# Tuning a nanobody against a DUF4180 domain-containing protein

The target is a DUF4180 domain-containing protein: MNTIVKNGVTISVADRTLRLESVQDILDLIVSASFMAHSAGVVVFRETLPERFFDLKSGLAGDMLQKFSNYNLRLAIVGDFSGYTSKSLKDFIYECNKGRLIFFKPDLEAAADALSSV

The starting nanobody, numbered sequentially along its chain, is: QVQLVESGGGLVQAGGSLRLSCAASERLSDNYITGWFRQAPGKEREFVAAIRQRLGITDYADSVKGRFTISRDNNKNTISLQMNSLKPEDTAVYYCAAVSLEDVLEGIGEYEHWGQGTQVTVSS

Predicted complex (target, then binder):
């Protein structure tokens, strides 16, 4: 897993080929970023997450994202979110981006800026 | 309980290749992080590479990126380090190490199981 350093913050960037299907996969990612790479933040690409992550009724997003809070690791998800029509999902993305822990950003540069500006 | 044994070290000319192997005394679960460290004479032990077996997530020291590849075999009981384009500064004793996901999540900050090491010598 590649790392970048921006504004003194170490950020891990997950490979686009990963498939993050379960909460266990998220725990493995968190340990890889925090223990192996000593990162304060991690970037994942939208295509590494299953479609049911973006169906909020599935509960998967809540379950996965709670782990980042539990282990004090910040997350940015990189992708194009403009095609989603669900109001609850749009509202969720908007509220996350107003916070400090979870970000939805269009590209790696924007993700790294968000993860390094705290 | 887990015992790790390295093999594949030796003498090689600069620019050459070696493949190190790390065998575990028992089958490691997908819940282990395994890695390679090295120690040159008069220096502190340094990180080389690590792999998270469940997802196959890898990490490398900057000094070896693009030259070394960590991998695991199909039975997940052996972790390998393919070393290409070797340089004299790669000369060291190489150690295999492991730690469980559970222990890391409970706050263990270091690898818990270590092999005895295998010597790699790169001559100019």
């Amino acid at each position: 897993m590649n790392t970048i350093v921006k504004n003194g913050v170490t950020i891990s960037v997950a490979d686009r080929t990963l498939r993050l299907e379960s909460v266990q996969d998220i725990l493995d990612l968190i340990v890889s970023a925090s223990f192996m790479a000593h990162s304060a933040g991690v970037v994942v690409f939208r295509e590494t997450l299953p479609e049911r992550f973006f169906d909020l009724k599935s509960g998967l997003a809540g379950d996965m994202l709670q782990k980042f809070s539990n282990y004090n690791l910040r997350l940015a998800i990189v992708g194009d979110f403009s095609g989603y029509t669900s109001k609850s999902l749009k509202d969720f993305i908007y509220e996350c981006n107003k916070g400090r822990l979870i970000f939805f950003k269009p590209d790696l540069e924007a993700a790294a800026d968000a993860l390094s500006s705290v | 309980q887990v015992q790790l044994v390295e093999s594949g070290g030796g003498l090689v000319q600069a620019g050459g290749s070696l493949r190190l192997s790390c065998a575990a005394s028992e089958r490691l679960s997908d819940n282990y992080i395994t890695g390679w460290f090295r120690q040159a004479p008069g220096k502190e032990r340094e990180f080389v590479a690590a792999i998270r077996q469940r997802l196959g997530i890898t990490d490398y020291a900057d000094s070896v990126k693009g030259r070394f590849t960590i991998s695991r075999d199909n039975n997940k009981n052996t972790i390998s380090l393919q070393m290409n384009s070797l340089k004299p500064e790669d000369t060291a004793v190489y150690y295999c190490a492991a730690v469980s996901l559970e222990d890391v999540l409970e706050g263990i900050g270091e690898y818990e199981h270590w092999g005895q090491g295998t010597q790699v010598t790169v001559s100019s």

All structures and outcomes here are computed rather than measured, so read every effect on binding as a prediction.

Trial 1. Modeling Leu105Lys against the target places it far below the starting design, which remains the current lead. In the binder's CDR3, Leu105 rests against target Val31 and Tyr71. With lysine there, no reliable bound arrangement emerges, plausibly because a charge is costly to bury against these largely nonpolar side chains.

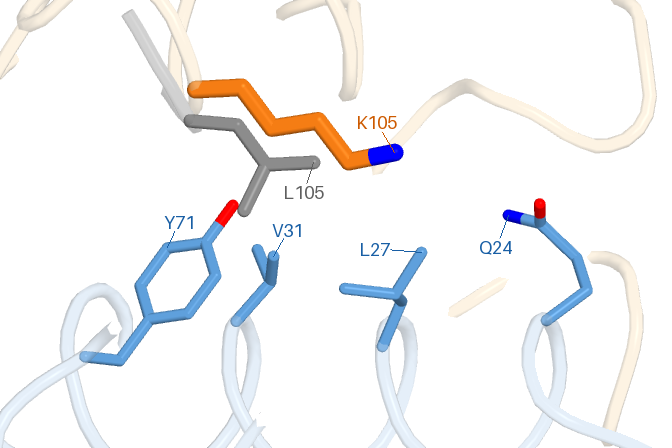
Leu105Lys is shown with the old side chain in gray, the new one in orange, and target Gln24, Leu27, Val31 and Tyr71 in blue. In every panel, a dashed line is a polar contact in that particular model; only those that persist from model to model count as bonds in the text.

Trial 2. In the predictions, Ile57Ser with Glu110Tyr appears to compromise binding severely. The binder's Ile57, in CDR2, lies against target Met1, Leu18 and Ser32, whereas its Glu110, in CDR3, only grazes target Phe35. The variant cannot be placed with confidence. Losing the isoleucine's nonpolar bulk is a reasonable suspect, but neither change is tested alone.

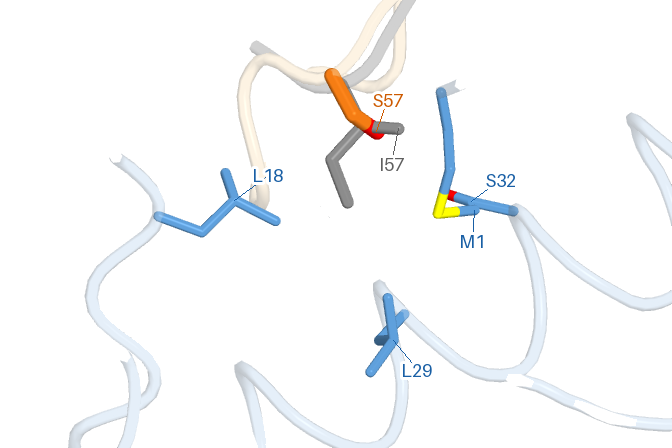
Ile57Ser is shown near target Met1, Leu18, Leu29 and Ser32, with the variant laid onto the earlier design's pose.

Trial 3. Carrying Ile51Val and Leu105Phe, the binder is expected to attach less firmly than the current lead. Its CDR2 position 51 gives up a faint touch with target Met36. Phe105 keeps the contacts with target Val31 and Tyr71 and adds Leu27, but binder Arg54 loses its packing and salt bridge with target Asp28. A local gain can thus come with losses in another loop.

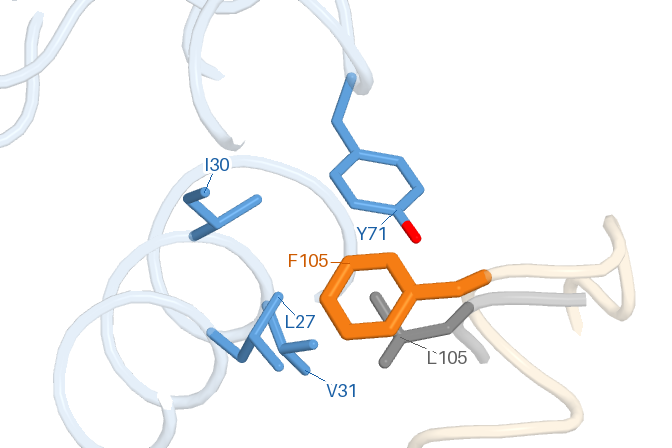
Leu105Phe is shown with target Leu27, Ile30, Val31 and Tyr71.

Trial 4. For Leu101Val, the predicted binding verdict is favorable, and this variant becomes the current lead. At this CDR3 position, both leucine and the shorter valine make nonpolar contact with target Val31, so the contacts do not explain the gain.

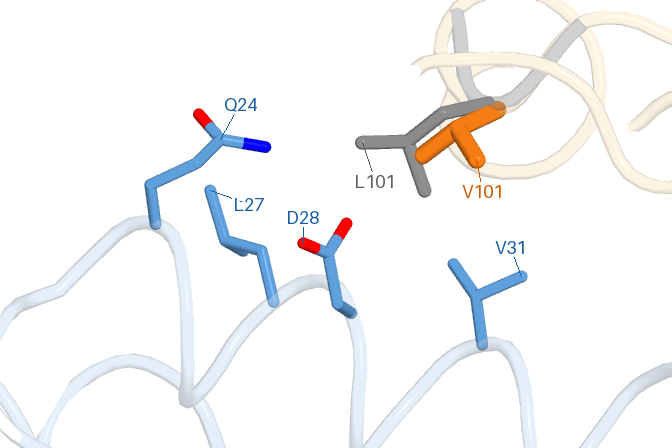
Leu101Val is shown with target Gln24, Leu27, Asp28 and Val31.

Trial 5. Computationally, the binder carrying Leu105Ile binds very unfavorably compared with the current lead. The lead's Leu105 meets target Leu27, Val31 and Tyr71. Isoleucine keeps these partners and adds a backbone hydrogen bond to Tyr71, so the contacts alone do not account for the drop. Since the lysine and phenylalanine variants also fare poorly, the site may prefer leucine's particular shape.

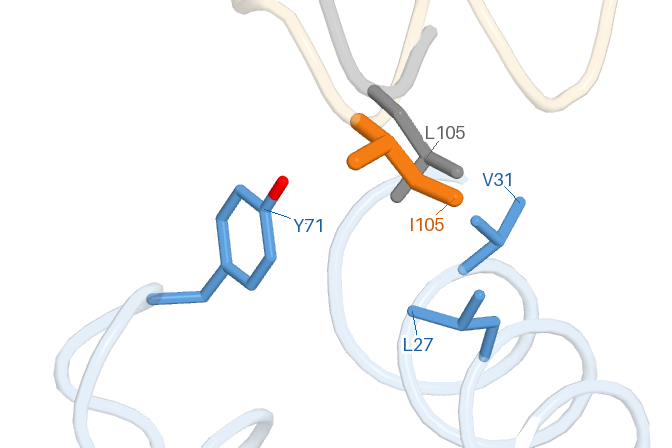
Leu105Ile is shown with target Leu27, Val31 and Tyr71.

Trial 6. Modeling Ile33Asn together with Val101Asn puts the pair far below the current lead. The binder's Ile33, in CDR1, sits against target Val31, Phe35 and Met36, and its Val101 also touches Val31. With both replaced, no dependable complex is predicted. Polar amides probably suit this hydrophobic patch poorly, though their separate effects are unknown.

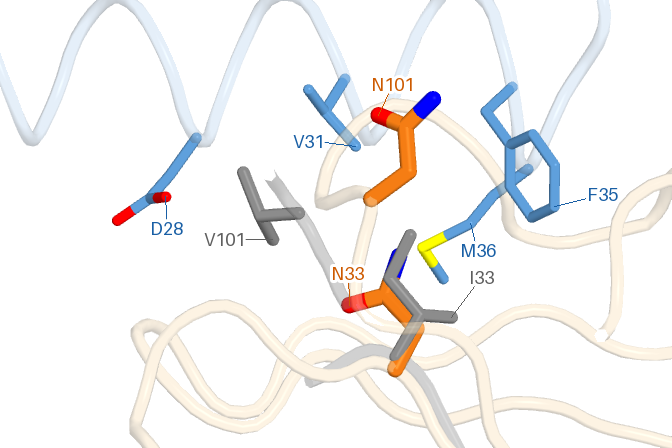
Ile33Asn and Val101Asn are shown near target Asp28, Val31, Phe35 and Met36, with the variant laid onto the earlier design's pose.

Trial 7. According to the predictions, Val101Tyr appears to boost binding greatly, and it is carried forward. Where valine touches only target Val31, tyrosine spans Leu27, Asp28 and Val31 and hydrogen-bonds to Asp28. A ring tipped with a hydroxyl seems well matched to this partly nonpolar, partly acidic stretch of helix. Elsewhere, binder Phe47 takes over from Ile33 against target Met36, and binder Arg52 gains contact with target Val31 and a hydrogen bond to Ser32. The improvement comes even though binder Arg52 and Arg54 both lose their salt bridges to target Asp28.

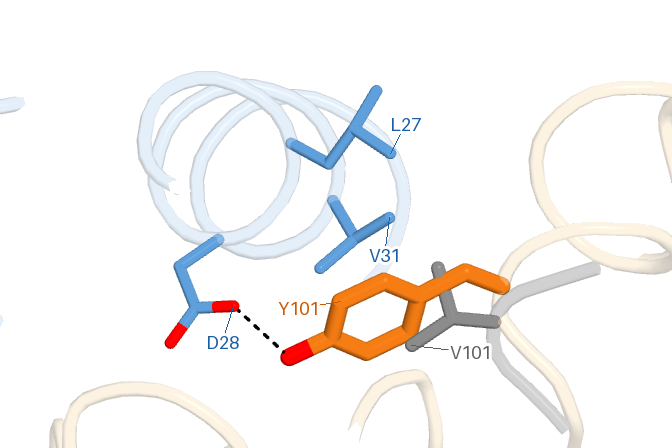
Val101Tyr is shown with target Leu27, Asp28 and Val31.

Trial 8. With Tyr111Leu, the binder is predicted to hold the target much less firmly than the current lead does. In CDR3, Tyr111 leans on target Phe35, whereas leucine finds no lasting contact. Binder Val99 also loses Phe35, and several CDR2 contacts shift. The aromatic ring may supply reach and a broad packing face that leucine lacks.

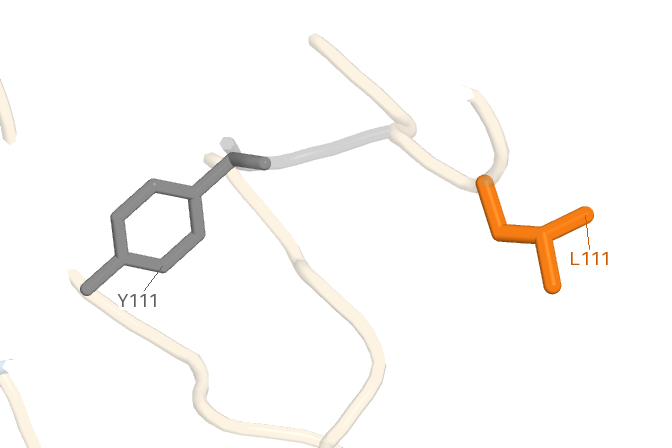
Tyr111Leu is shown with the old binder laid onto the new pose and no target residue close enough to draw.

Trial 9. For Arg52Ser with Val99Ile, the computed verdict on binding is favorable, and both changes enter the current lead. In CDR2, Arg52 lies against target Asp28 and Val31 and hydrogen-bonds to Ser32, while the small serine instead hydrogen-bonds to Asp28. In CDR3, Ile99 keeps valine's contact with target Phe35. Binder Arg54 gains a hydrogen bond to target Ser22 and a backbone one to Asp28, and binder Ile33 regains target Met36, although some other contacts disappear. Serine may let the loop settle more comfortably, but the credit cannot be assigned to either change.

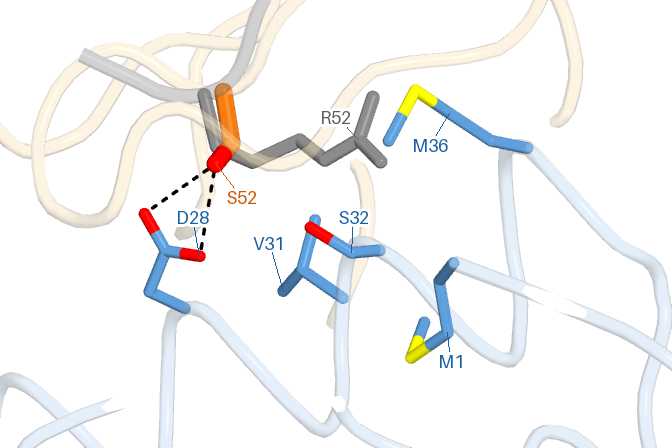
Arg52Ser is shown with target Met1, Asp28, Val31, Ser32 and Met36.

Trial 10. In the computation, the binder carrying Tyr101Ser and Tyr111Leu binds far less favorably than the current lead. Ser101 retains target Val31 but loses Leu27 and Asp28, including the hydrogen bond, which suggests that a hydroxyl needs the ring's reach here. Leu111 does touch target Phe35 this time. Because Tyr111Leu is already damaging alone, the serine's share of the loss is uncertain.

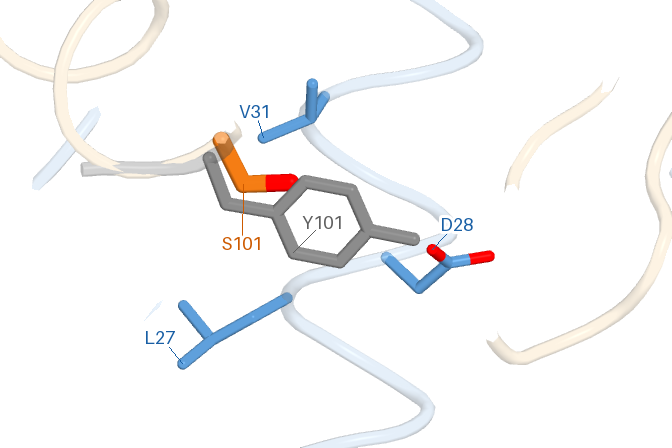
Tyr101Ser is shown with target Leu27, Asp28 and Val31.

Trial 11. Modeling Arg54Gly places it below the current lead. This CDR2 arginine forms a salt bridge with target Asp25, hydrogen-bonds to Ser22 and lies along Gln24 and Asp28. Glycine preserves only the backbone hydrogen bond to Asp28. A new hydrogen bond from binder Asn31 to target Gln24 apparently cannot replace a long, positive side chain beside this acidic surface.

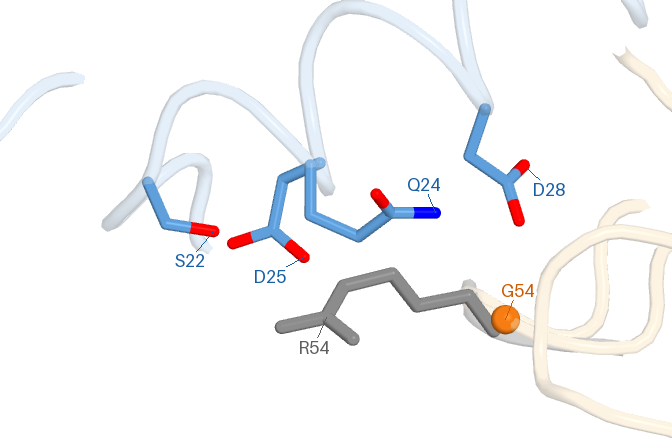
Arg54Gly is shown with target Ser22, Gln24, Asp25 and Asp28.

Trial 12. In the predictions, Ser52Asp appears to weaken binding sharply. Serine's hydrogen bond to target Asp28 gives way to a negative charge close to that same acid, making repulsion the likely cause. The aspartate does hydrogen-bond to target Ser32, while binder Arg54 trades its hydrogen bonds to target Ser22 and Asp28 for a salt bridge with Asp28.

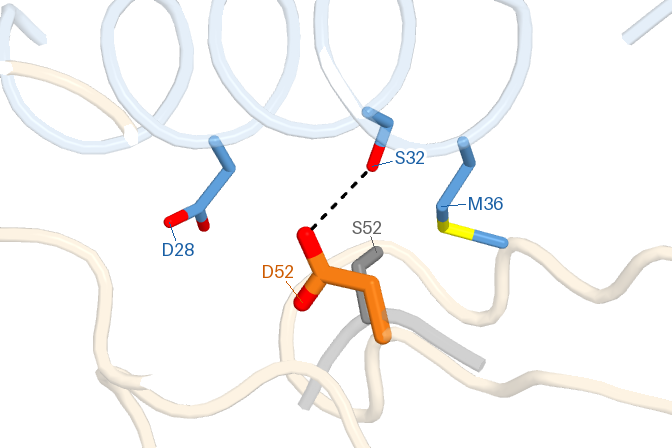
Ser52Asp is shown with target Asp28, Ser32 and Met36.

Trial 13. Carrying Leu55Asn, the binder is expected to attach far less firmly than the current lead. In CDR2, Leu55 nestles against target Asp25 and Asp28 and makes a backbone hydrogen bond to Asp28. Asparagine merely brushes Asp28 and Ser32, and the hydrogen bonds from binder Ser52 to target Asp28 and binder Arg54 to target Ser22 vanish. Leucine's packing may hold its polar neighbors in position, even on a charged surface.

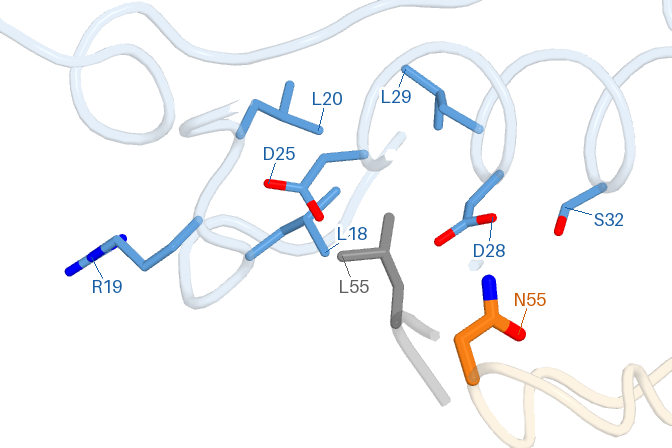
Leu55Asn is shown with target residues including Asp25, Asp28, Leu29 and Ser32.

Trial 14. For Tyr111Asp, the predicted verdict against the current lead is unfavorable. Aspartate makes no stable contact where tyrosine meets target Phe35, and binder Ile33 loses Phe35 too. New contacts elsewhere, such as binder Phe47 with target Met36, do not appear to compensate. As with leucine, the result points to a preference for an aromatic ring.

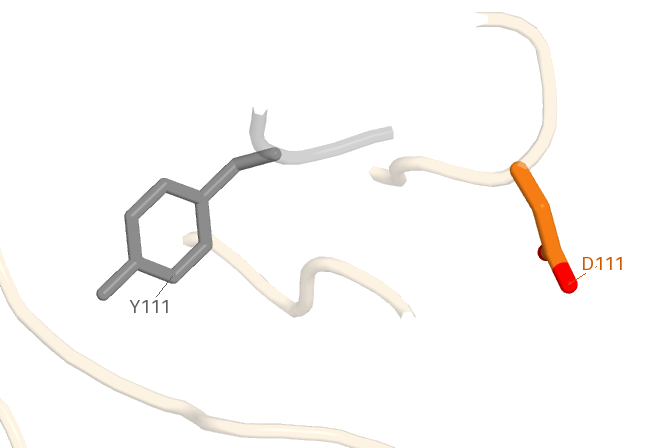
Tyr111Asp is shown with the old binder laid onto the new pose and no target residue near enough to draw.

Trial 15. Computationally, the binder carrying Ile33Val and Ile57Val binds unfavorably compared with the current lead. Each side chain is just one carbon smaller, yet Val33 loses target Val31, and Val57 loses target Leu18, Leu29 and Met36 while keeping Met1 and Ser32. Reduced hydrophobic packing probably explains the decline, though the two changes are not separated.

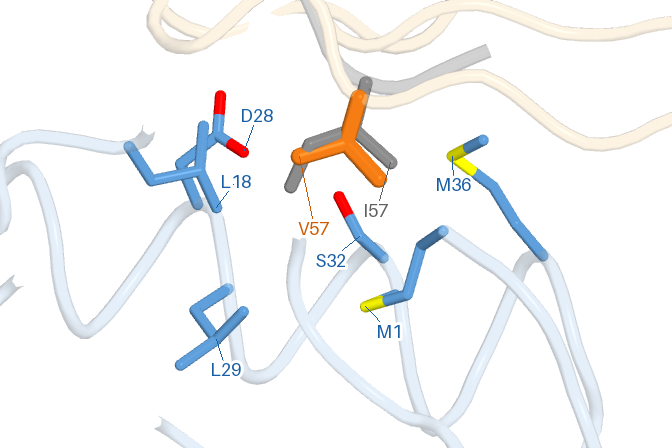
Ile57Val is shown with target Met1, Leu18, Asp28, Leu29, Ser32 and Met36.

The best design overall is the lead from trial 9, which differs from the start by Arg52Ser, Val99Ile and Leu101Tyr. Its interface is modeled with confidence, and it is predicted to bind far better than the starting nanobody.

Its sequence is: QVQLVESGGGLVQAGGSLRLSCAASERLSDNYITGWFRQAPGKEREFVAAISQRLGITDYADSVKGRFTISRDNNKNTISLQMNSLKPEDTAVYYCAAISYEDVLEGIGEYEHWGQGTQVTVSS

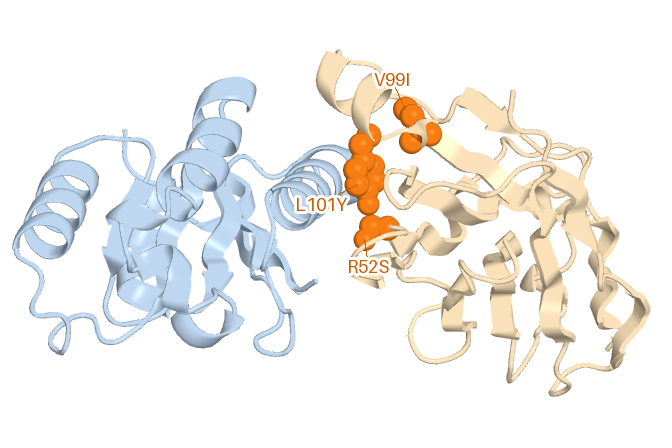
The whole final complex is shown with the target in pale blue, the binder in pale orange, and the side chains that differ from the start as orange spheres.

Against this target, the predictions favor close hydrophobic coverage of the helical surface around Val31, Phe35 and Met36. The binder supplies it with aliphatic Ile33, Ile99 and Val104, aromatic Tyr111, and Leu105, which also reaches target Tyr71. Binder Ile57 extends the packing to target Leu18 and Leu29, beside a backbone hydrogen bond between binder Thr58 and target Met1.

Around the target's acidic Asp25 and Asp28, they favor a tyrosine at binder position 101 that both packs and hydrogen-bonds, the clearest single gain. Alongside it, they favor a small, neutral hydrogen-bond donor at 52, a positive arginine at 54 and a nonpolar leucine at 55. They argue against placing an acid at 52, putting polar or charged groups at the packing positions, trimming both isoleucines at 33 and 57, removing the ring at 111, or treating leucine and isoleucine as interchangeable at 105.